The starting design is a helical minibinder of 89 residues, set against an acylphosphatase from an unclassified Bacteroidota bacterium. Every structure and binding outcome here is a computed prediction, with no experimental measurement behind it.

Target sequence: MNSVSRVRIVITGNAQRVGFRHRAFQAAVALGITGKAMYVDQSLVIEAEGNDSDLGMFISWCHKGPAGSVIDNIEVVAIEKLHSKSFDIVSGVLAAKPLVTINV

Starting design: MSQIEKLIKEAIEIIEDLQKKFKNSNSLSPAETEKIMKKFADLVNILILLKILVEQDPDSKEAKKEVKKLDKANKKLMEKFLKLILKNN

Co-folded model of the target and the binder:
Amino acid sequence: MNSVSRVRIVITGNAQRVGFRHRAFQAAVALGITGKAMYVDQSLVIEAEGNDSDLGMFISWCHKGPAGSVIDNIEVVAIEKLHSKSFDIVSGVLAAKPLVTINV
Amino acid sequence: MSQIEKLIKEAIEIIEDLQKKFKNSNSLSPAETEKIMKKFADLVNILILLKILVEQDPDSKEAKKEVKKLDKANKKLMEKFLKLILKNN
Repeated sequence: MNSVSRVRIVITGNAQRVGFRHRAFQAAVALGITGKAMYVDQSLVIEAEGNDSDLGMFISWCHKGPAGSVIDNIEVVAIEKLHSKSFDIVSGVLAAKPLVTINV
Repeated sequence: MSQIEKLIKEAIEIIEDLQKKFKNSNSLSPAETEKIMKKFADLVNILILLKILVEQDPDSKEAKKEVKKLDKANKKLMEKFLKLILKNN
């Protein structure tokens, strides 16, 4: 059935050098996928929301990416849907959050 | 052969190859799954370009119909692919 699902896709390799985030945005818009794409440390992290067929096509596209892509690993995990209305690019490169302990 | 006709032919070839693979398979190895995902990636890129080209061409009525057929076939193949992946779980 064509229910809406959301996945998190984590791609390692040379994504930053080939503009993978922007090309993922273009593919998502063409496929009707909503969510967001961001660089986190050396990884490209994409949250993608859509029906199962469109997500399958988008995930499949991620296995090639733009010309010149080198993909070392792709991890796809189902996550809770957020009913996103658009696909957004998160600018810059985020650091993975360290474990924060509060010492008093 | 025009760029649109060439791309339609390439899309048909990918679709026919995928149809043959799914007709003969009850399950897919990880290596086969990755190869199929890359074929779907090629098909997605072709369909995106075709949609742009047919919107730019005022004489593209028949090509627009063919692109809609290719879209529908692609969705059916993806549904079959997803079912095969679930059998491997």

The binder lays its second and third helices on a mostly helical patch of the target. From the second helix, M37 rests on target S60 and H63, and A41 on target W61 and K64. Binder K38 and D42 also lean on that lysine, D42 forming a salt bridge. Further along, V44 covers target L31 and M57, N45 hydrogen-bonds to target W61, and I48 meets target A30. From the third helix, K75 lies against target M57, M78 spans target S53, G56 and M57, and L82 reaches target D52. Each round applies substitutions to the current lead, initially this design, and is judged against it.

Round 1 changes M to F at position 37, D to L at position 42 and K to L at position 51. Computed binding goes down sharply. The model cannot place the variant reliably, so only the old contacts offer clues. Leucine cannot keep the salt bridge to target K64, and a rigid ring may fit target S60 and H63 less well than a flexible methionine.

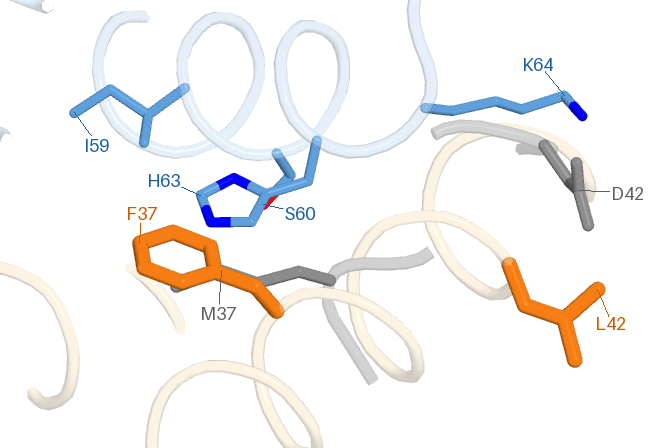
M to F at position 37 and D to L at position 42 near target S60, H63 and K64, with old side chains gray, new ones orange and target residues blue. The close-ups each come from a single predicted structure, whose polar contacts are dashed; some don't hold up in repeat predictions, and the text doesn't count them.

Round 2 combines M to E at position 37, A to L at position 41 and K to R at position 75. Predicted affinity decreases greatly, and no dependable binding mode emerges. Alanine sits close against target W61 and K64, where leucine may not fit, although the new charge at 37 or the arginine near target M57 could also be responsible.

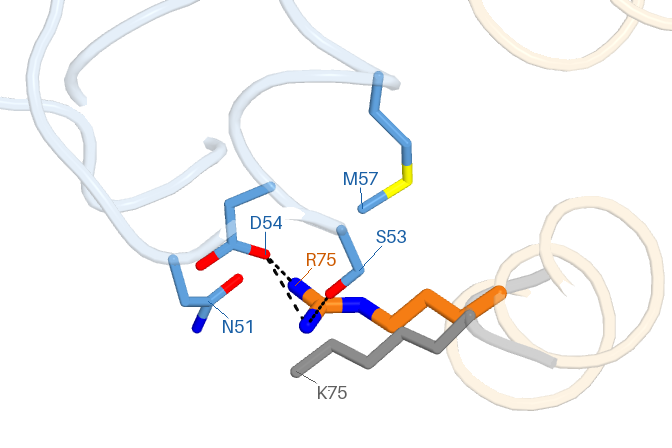
K to R at position 75, with target S53, D54 and M57.

Round 3 tries E to A at position 34, F to L at position 40 and A to F at position 41. The predicted effect is strongly negative, again leaving the placement uncertain. Binder E34 and F40 only graze the target in the lead, which makes crowding at 41 the likeliest explanation.

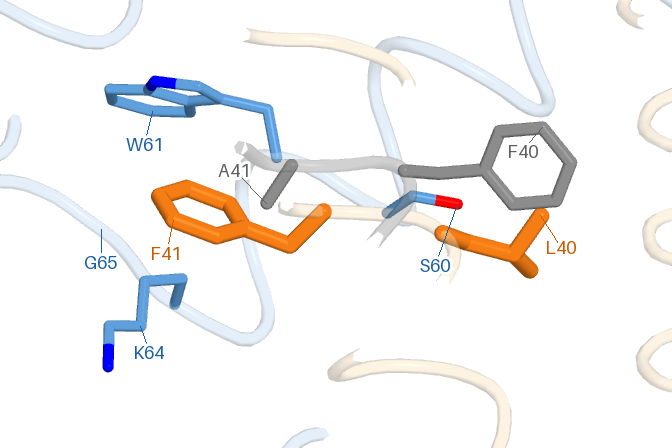
A to F at position 41 and F to L at position 40, with target S60, W61 and K64.

Round 4 brings A to S at position 63, K to E at position 72 and N to A at position 74. The set is predicted to strengthen binding and becomes the current lead. Binder positions 63 and 72 make no lasting target contact before or after. A74 settles on target M57, which asparagine only brushed, and binder F40 joins it as K75 gives up its packing there. A small nonpolar side chain plausibly lets the helices close around the methionine, though the three substitutions share the credit.

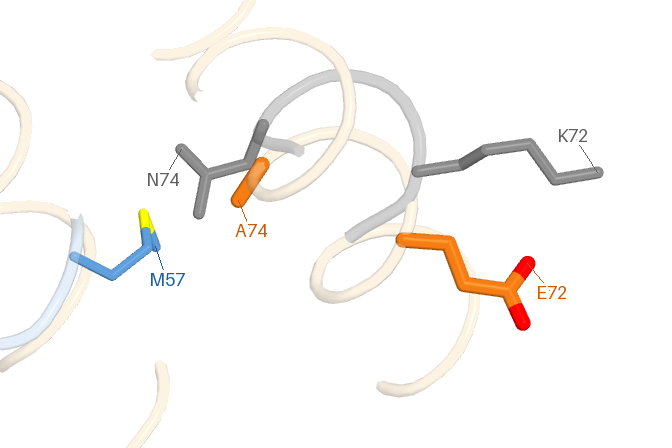
N to A at position 74 and K to E at position 72, with target M57.

In round 5, the substitutions are M to L at position 37, A to F at position 41 and D to E at position 42. Computed binding drops steeply, with no trustworthy pose. The changes at 37 and 42 are chemically conservative, so suspicion falls again on a large ring placed against target W61 and K64.

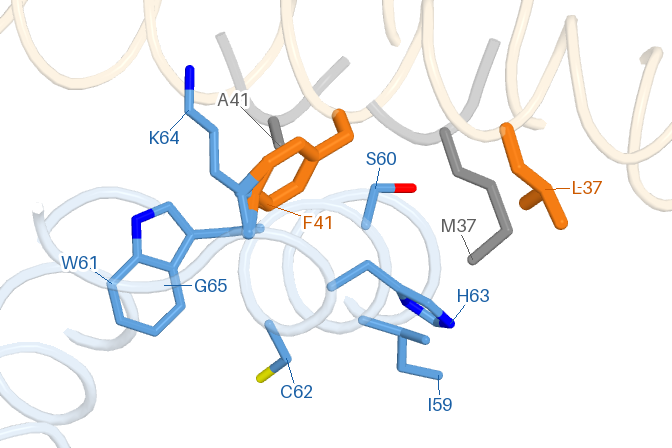
A to F at position 41 and M to L at position 37, with target S60, W61, H63 and K64.

Round 6 pairs M to S at position 37 with K to H at position 75. These are predicted to weaken binding greatly. Serine keeps contact with target H63 but loses S60. In the current lead, binder K75 forms a salt bridge with target D54; histidine makes a hydrogen bond instead and lies on target S53 and M57, while binder F40 leaves M57. The new contacts apparently do not repay the lost packing and charge pair.

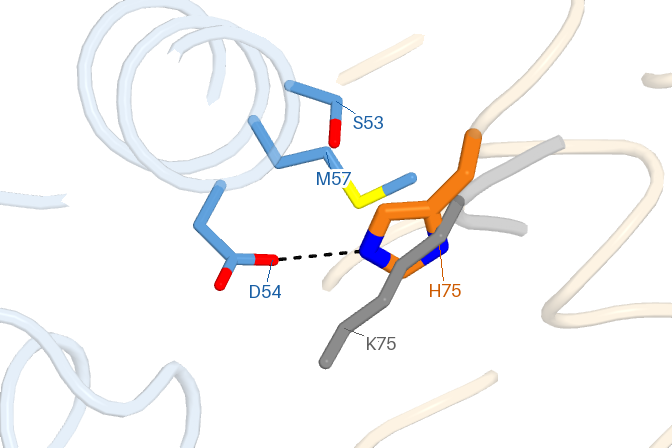
K to H at position 75, with target S53, D54 and M57.

Round 7 changes K to Y at position 51 and L to E at position 82. Predicted affinity decreases. Tyrosine loses the hydrogen bond that the lead's lysine donates to the backbone of target A30. Glutamate hardly reaches target D52, where leucine made firm contact, perhaps because the two carboxylates repel.

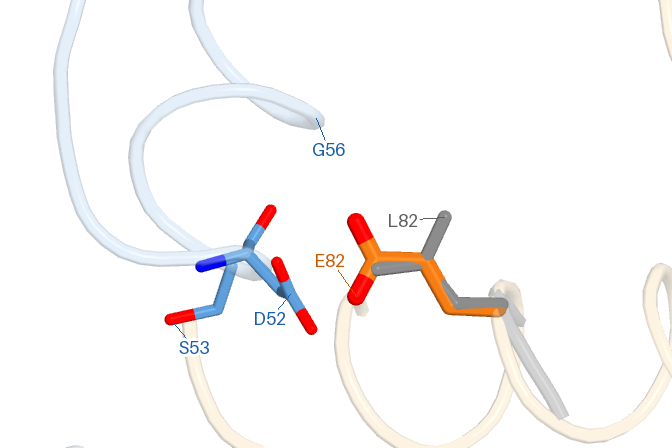
L to E at position 82, with target D52, S53 and G56.

Round 8 tests K to E at position 38, V to I at position 44 and E to A at position 79. The predicted effect is negative and large. Position 38 loses a faint contact, and 79 remains marginal. Isoleucine touches the same target residues as valine, L31, M57 and W61, but binder F40 comes off M57 and A41 off W61. The extra carbon may prop the helix away from the surface.

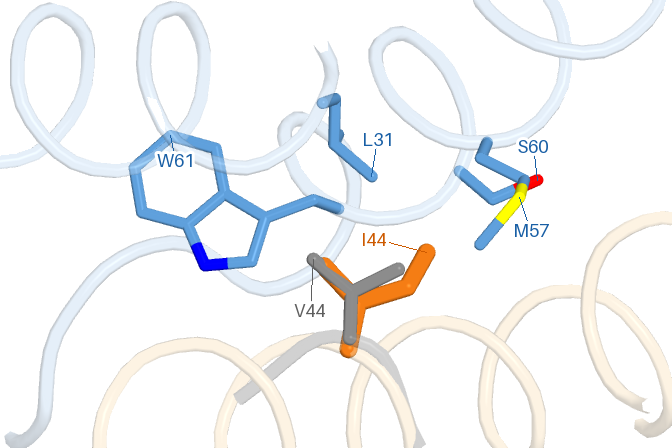
V to I at position 44, with target L31, M57 and W61.

Round 9 makes two substitutions, N to D at position 45 and L to Q at position 82. Computed binding goes up, and both are carried forward. Aspartate, nearly the same shape as asparagine, keeps the hydrogen bond to target W61 and adds a salt bridge to target K64, although binder D42 stops packing against that lysine. Glutamine exchanges leucine's packing for a hydrogen bond to the backbone of target D52. Its neutral amide can donate such a bond, unlike the glutamate of round 7. Either change may account for the gain.

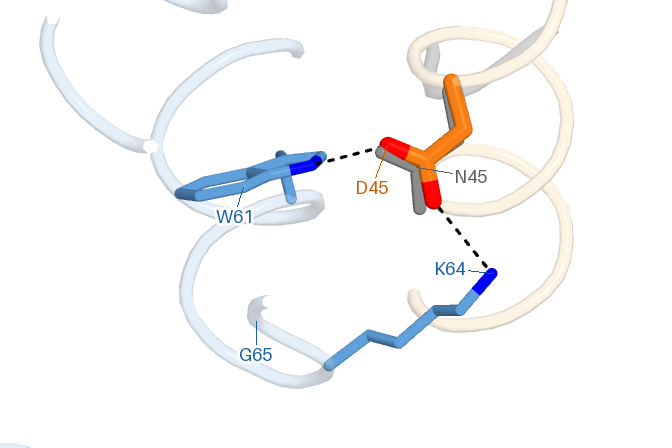
N to D at position 45, with target W61 and K64.

Round 10 applies D to Q at position 45 and K to F at position 51. Predicted affinity decreases. Glutamine still bonds to target W61 but has no charge to pair with K64. Phenylalanine rests on target A30 without the backbone hydrogen bond. Binder K38 gains contact with target K64 while A41 loses W61, but the two missing polar interactions seem the simplest explanation.

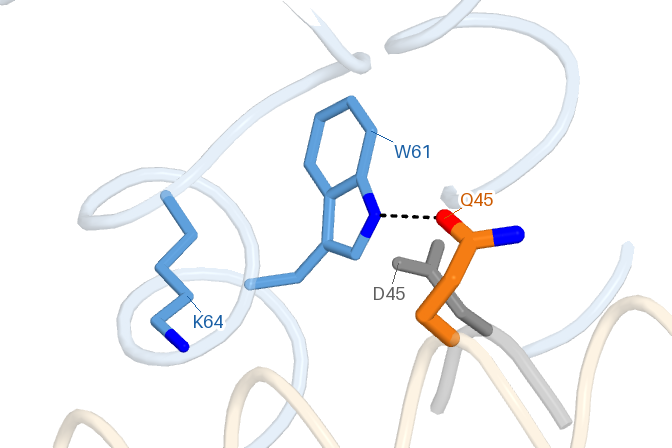
D to Q at position 45, with target W61 and K64.

With L to V at position 47 and K to F at position 75, round 11 is predicted to weaken binding severely. The variant finds no convincing position on the target. Binder L47 is only in light contact with target M57, whereas K75 pairs with target D54, so putting an aromatic ring beside that acid is the more obvious liability.

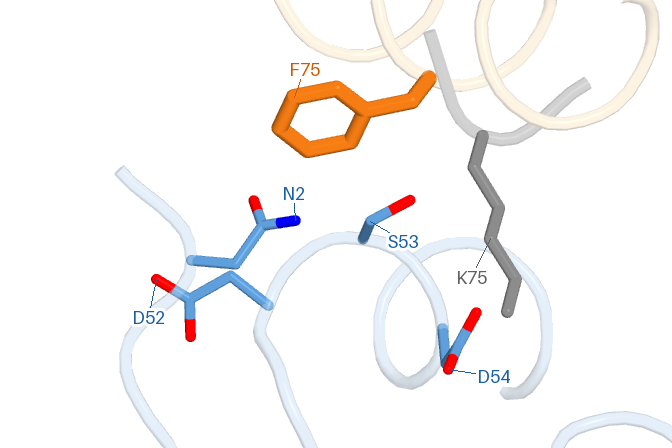
K to F at position 75, with target D52, S53 and D54.

Round 12 introduces K to F at position 51, M to F at position 78 and E to L at position 79. Computed binding falls a long way, and the pose is unresolved. Binder M78 lies across target S53, G56 and M57, and a stiff ring may follow that surface poorly. Position 51 also loses its ability to bond to target A30.

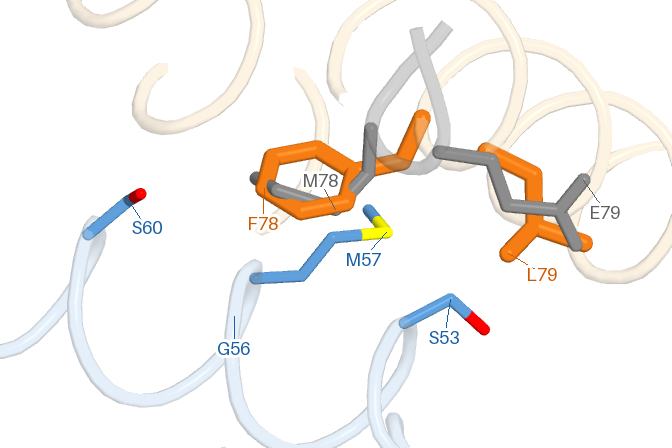
M to F at position 78 and E to L at position 79, with target S53, G56 and M57.

Round 13 changes D to E at position 45, E to F at position 79 and Q to E at position 82. The predicted effect is heavily negative. The longer acid at 45 keeps target W61 but pairs with target R23 instead of K64. E82 loses the backbone bond to target D52, F79 finds no stable partner, and binder M37 slips off target S60. Keeping the charge at 45 does not preserve its partner, so length probably matters too.

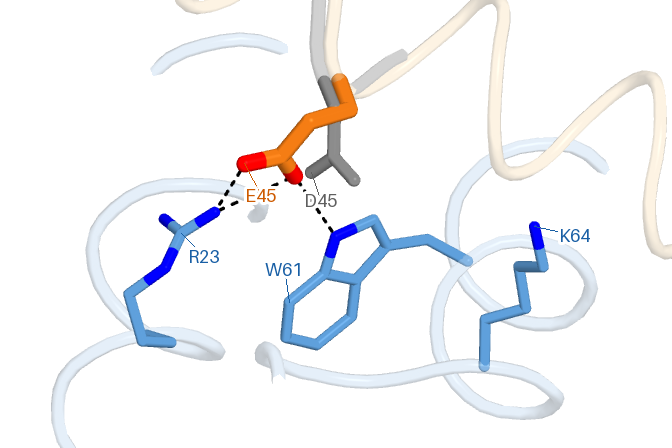
D to E at position 45, with target R23, W61 and K64.

Round 14 consists of F to M at position 40, K to M at position 51 and E to L at position 79. Predicted affinity decreases sharply. M40 gives up target M57, and M51 cannot hold the backbone bond to target A30. Binder L79 and K75 gain packing on target S53 and M57 respectively, but M37 loses target S60 and A41 loses W61. The second helix appears to loosen at several points at once.

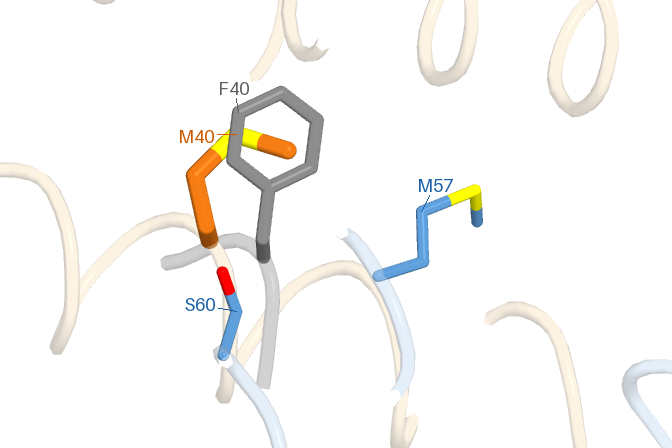
F to M at position 40, with target M57 and S60.

Round 15 takes V to A at position 44 and A to E at position 74. Computed binding goes far down, with no credible pose to inspect. Both positions touch target M57 in the lead. Alanine would likely leave a gap where valine also meets target L31 and W61, and glutamate would bring a charge onto a nonpolar contact.

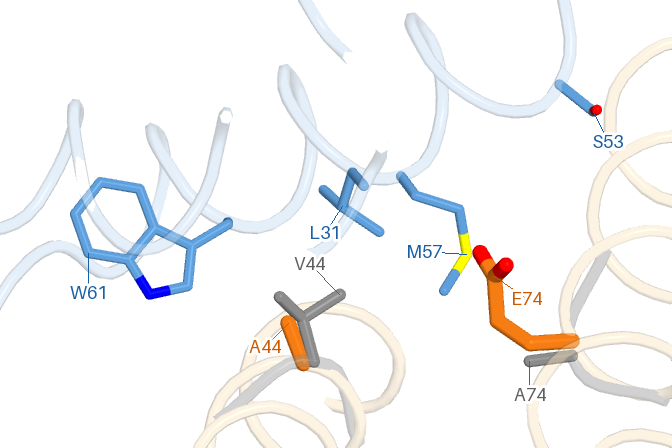
V to A at position 44 and A to E at position 74, overlaid on the earlier design's pose, with target L31, M57 and W61.

Round 16 substitutes F to Y at position 40 and A to E at position 41. The pair is predicted to weaken binding markedly, and the placement is again unreliable. Glutamate might seem a natural partner for target K64, but like leucine and phenylalanine it probably needs more room than position 41 offers. The added hydroxyl near target M57 may also cost something.

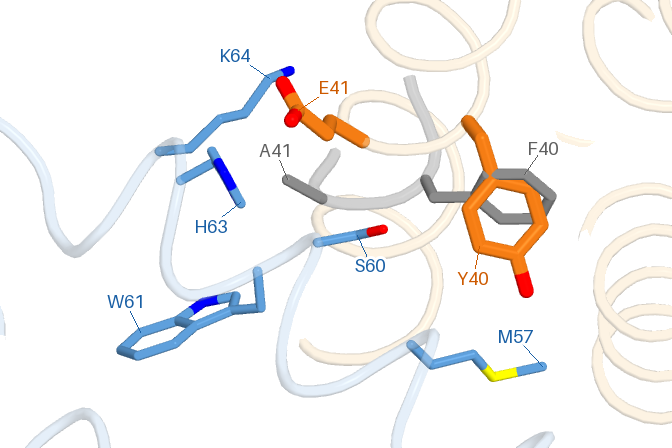
A to E at position 41 and F to Y at position 40, with target M57, W61 and K64.

Round 17 changes K to R at position 51 and D to K at position 71. The predicted effect is positive, and this variant becomes the current lead. Arginine lies along target V29 and A30, while K71, at a position that had no lasting target contact, takes over the hydrogen bond to the A30 backbone. Binder A41 loses target W61, and K75 loses its salt bridge to target D54. The benefit may come from packing on this edge while keeping a donor there, whereas F51 in round 10 supplied packing alone. Neither substitution is tested separately.

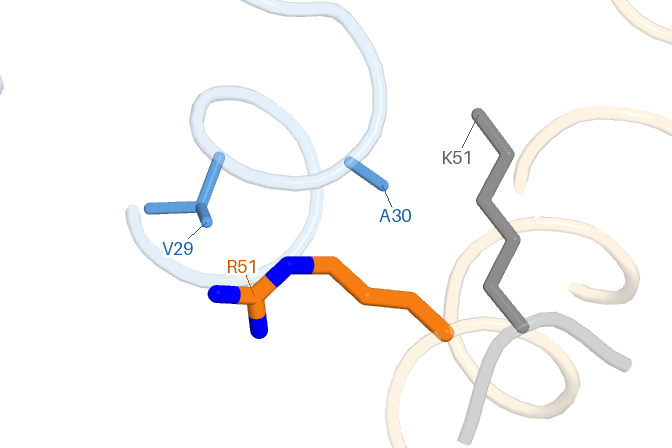
K to R at position 51, with target V29 and A30.

Round 18 joins M to A at position 37 with L to K at position 47. Predicted affinity decreases by a wide margin. Alanine loses target H63 and only skims S60. K47 packs against target A30 and L31 and bonds to the A30 backbone, but binder K71 loses that same bond. One donor thus seems merely to replace another, while the methionine's packing is gone.

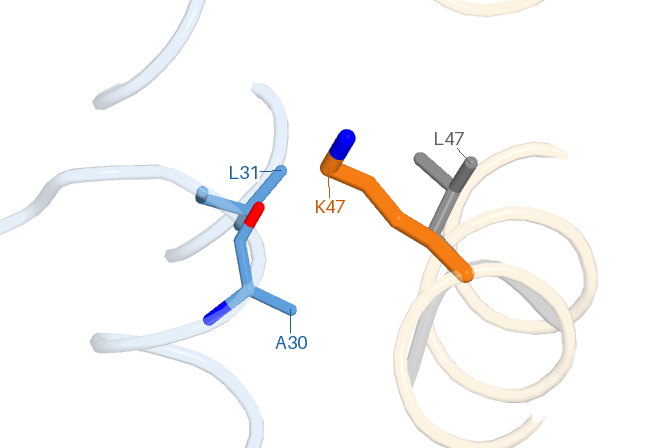
L to K at position 47, with target A30 and L31.

Round 19 tries M to G at position 37 and A to L at position 74. Computed binding goes down substantially. Leucine contacts target M57 as alanine does, and binder K75 recovers its salt bridge to target D54. Glycine, however, leaves target H63 and scarcely meets S60, and it tends to destabilize helices. Position 37 is the likelier cause, though the added bulk at 74 cannot be excluded.

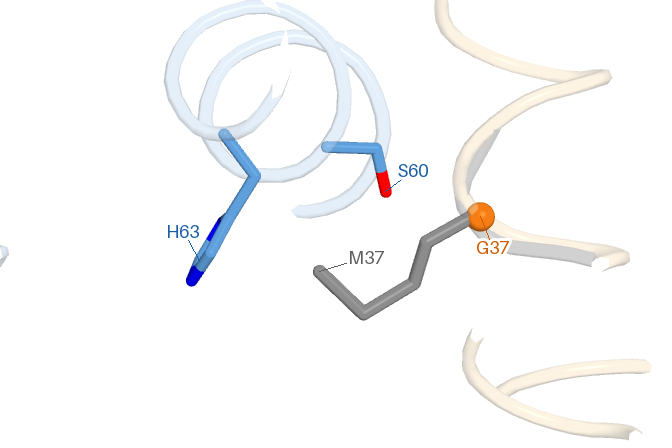
M to G at position 37, with target S60 and H63.

The best design is the lead from round 17, which carries the substitutions of rounds 4, 9 and 17. Its predicted binding is far stronger than that of the start, and its interface is modelled with confidence.

Final design: MSQIEKLIKEAIEIIEDLQKKFKNSNSLSPAETEKIMKKFADLVDILILLRILVEQDPDSKESKKEVKKLKEAAKKLMEKFQKLILKNN

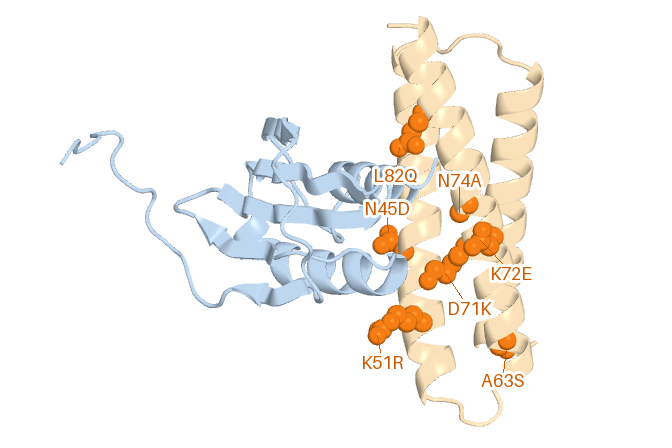
The final complex, with the target pale blue, the binder pale orange and the side chains that differ from the start shown as orange spheres.

For this target, the predictions favor a close-fitting nonpolar center, with binder V44 on target L31, M57 and W61, A74 on M57, and M78 across S53, G56 and M57. Binder A41 stays small beside target K64, M37 covers target S60 and H63, and I48 rests on target Q26 and A27. Around this center they favor polar groups of the right length: aspartates at 42 and 45 for target K64, the latter also bonding to W61, glutamine at 82 for the backbone of target D52, and R51 with K71 to cover target V29 and A30 and supply a backbone hydrogen bond.

They disfavor enlarging A41, resizing V44, replacing M37, F40 or K75, placing an acid at 82 beside target D52, and putting aromatic or purely hydrophobic residues at 51. Every round changes several positions together, so these preferences are inferences, best supported where a pattern recurs, as it does at 37 and 41.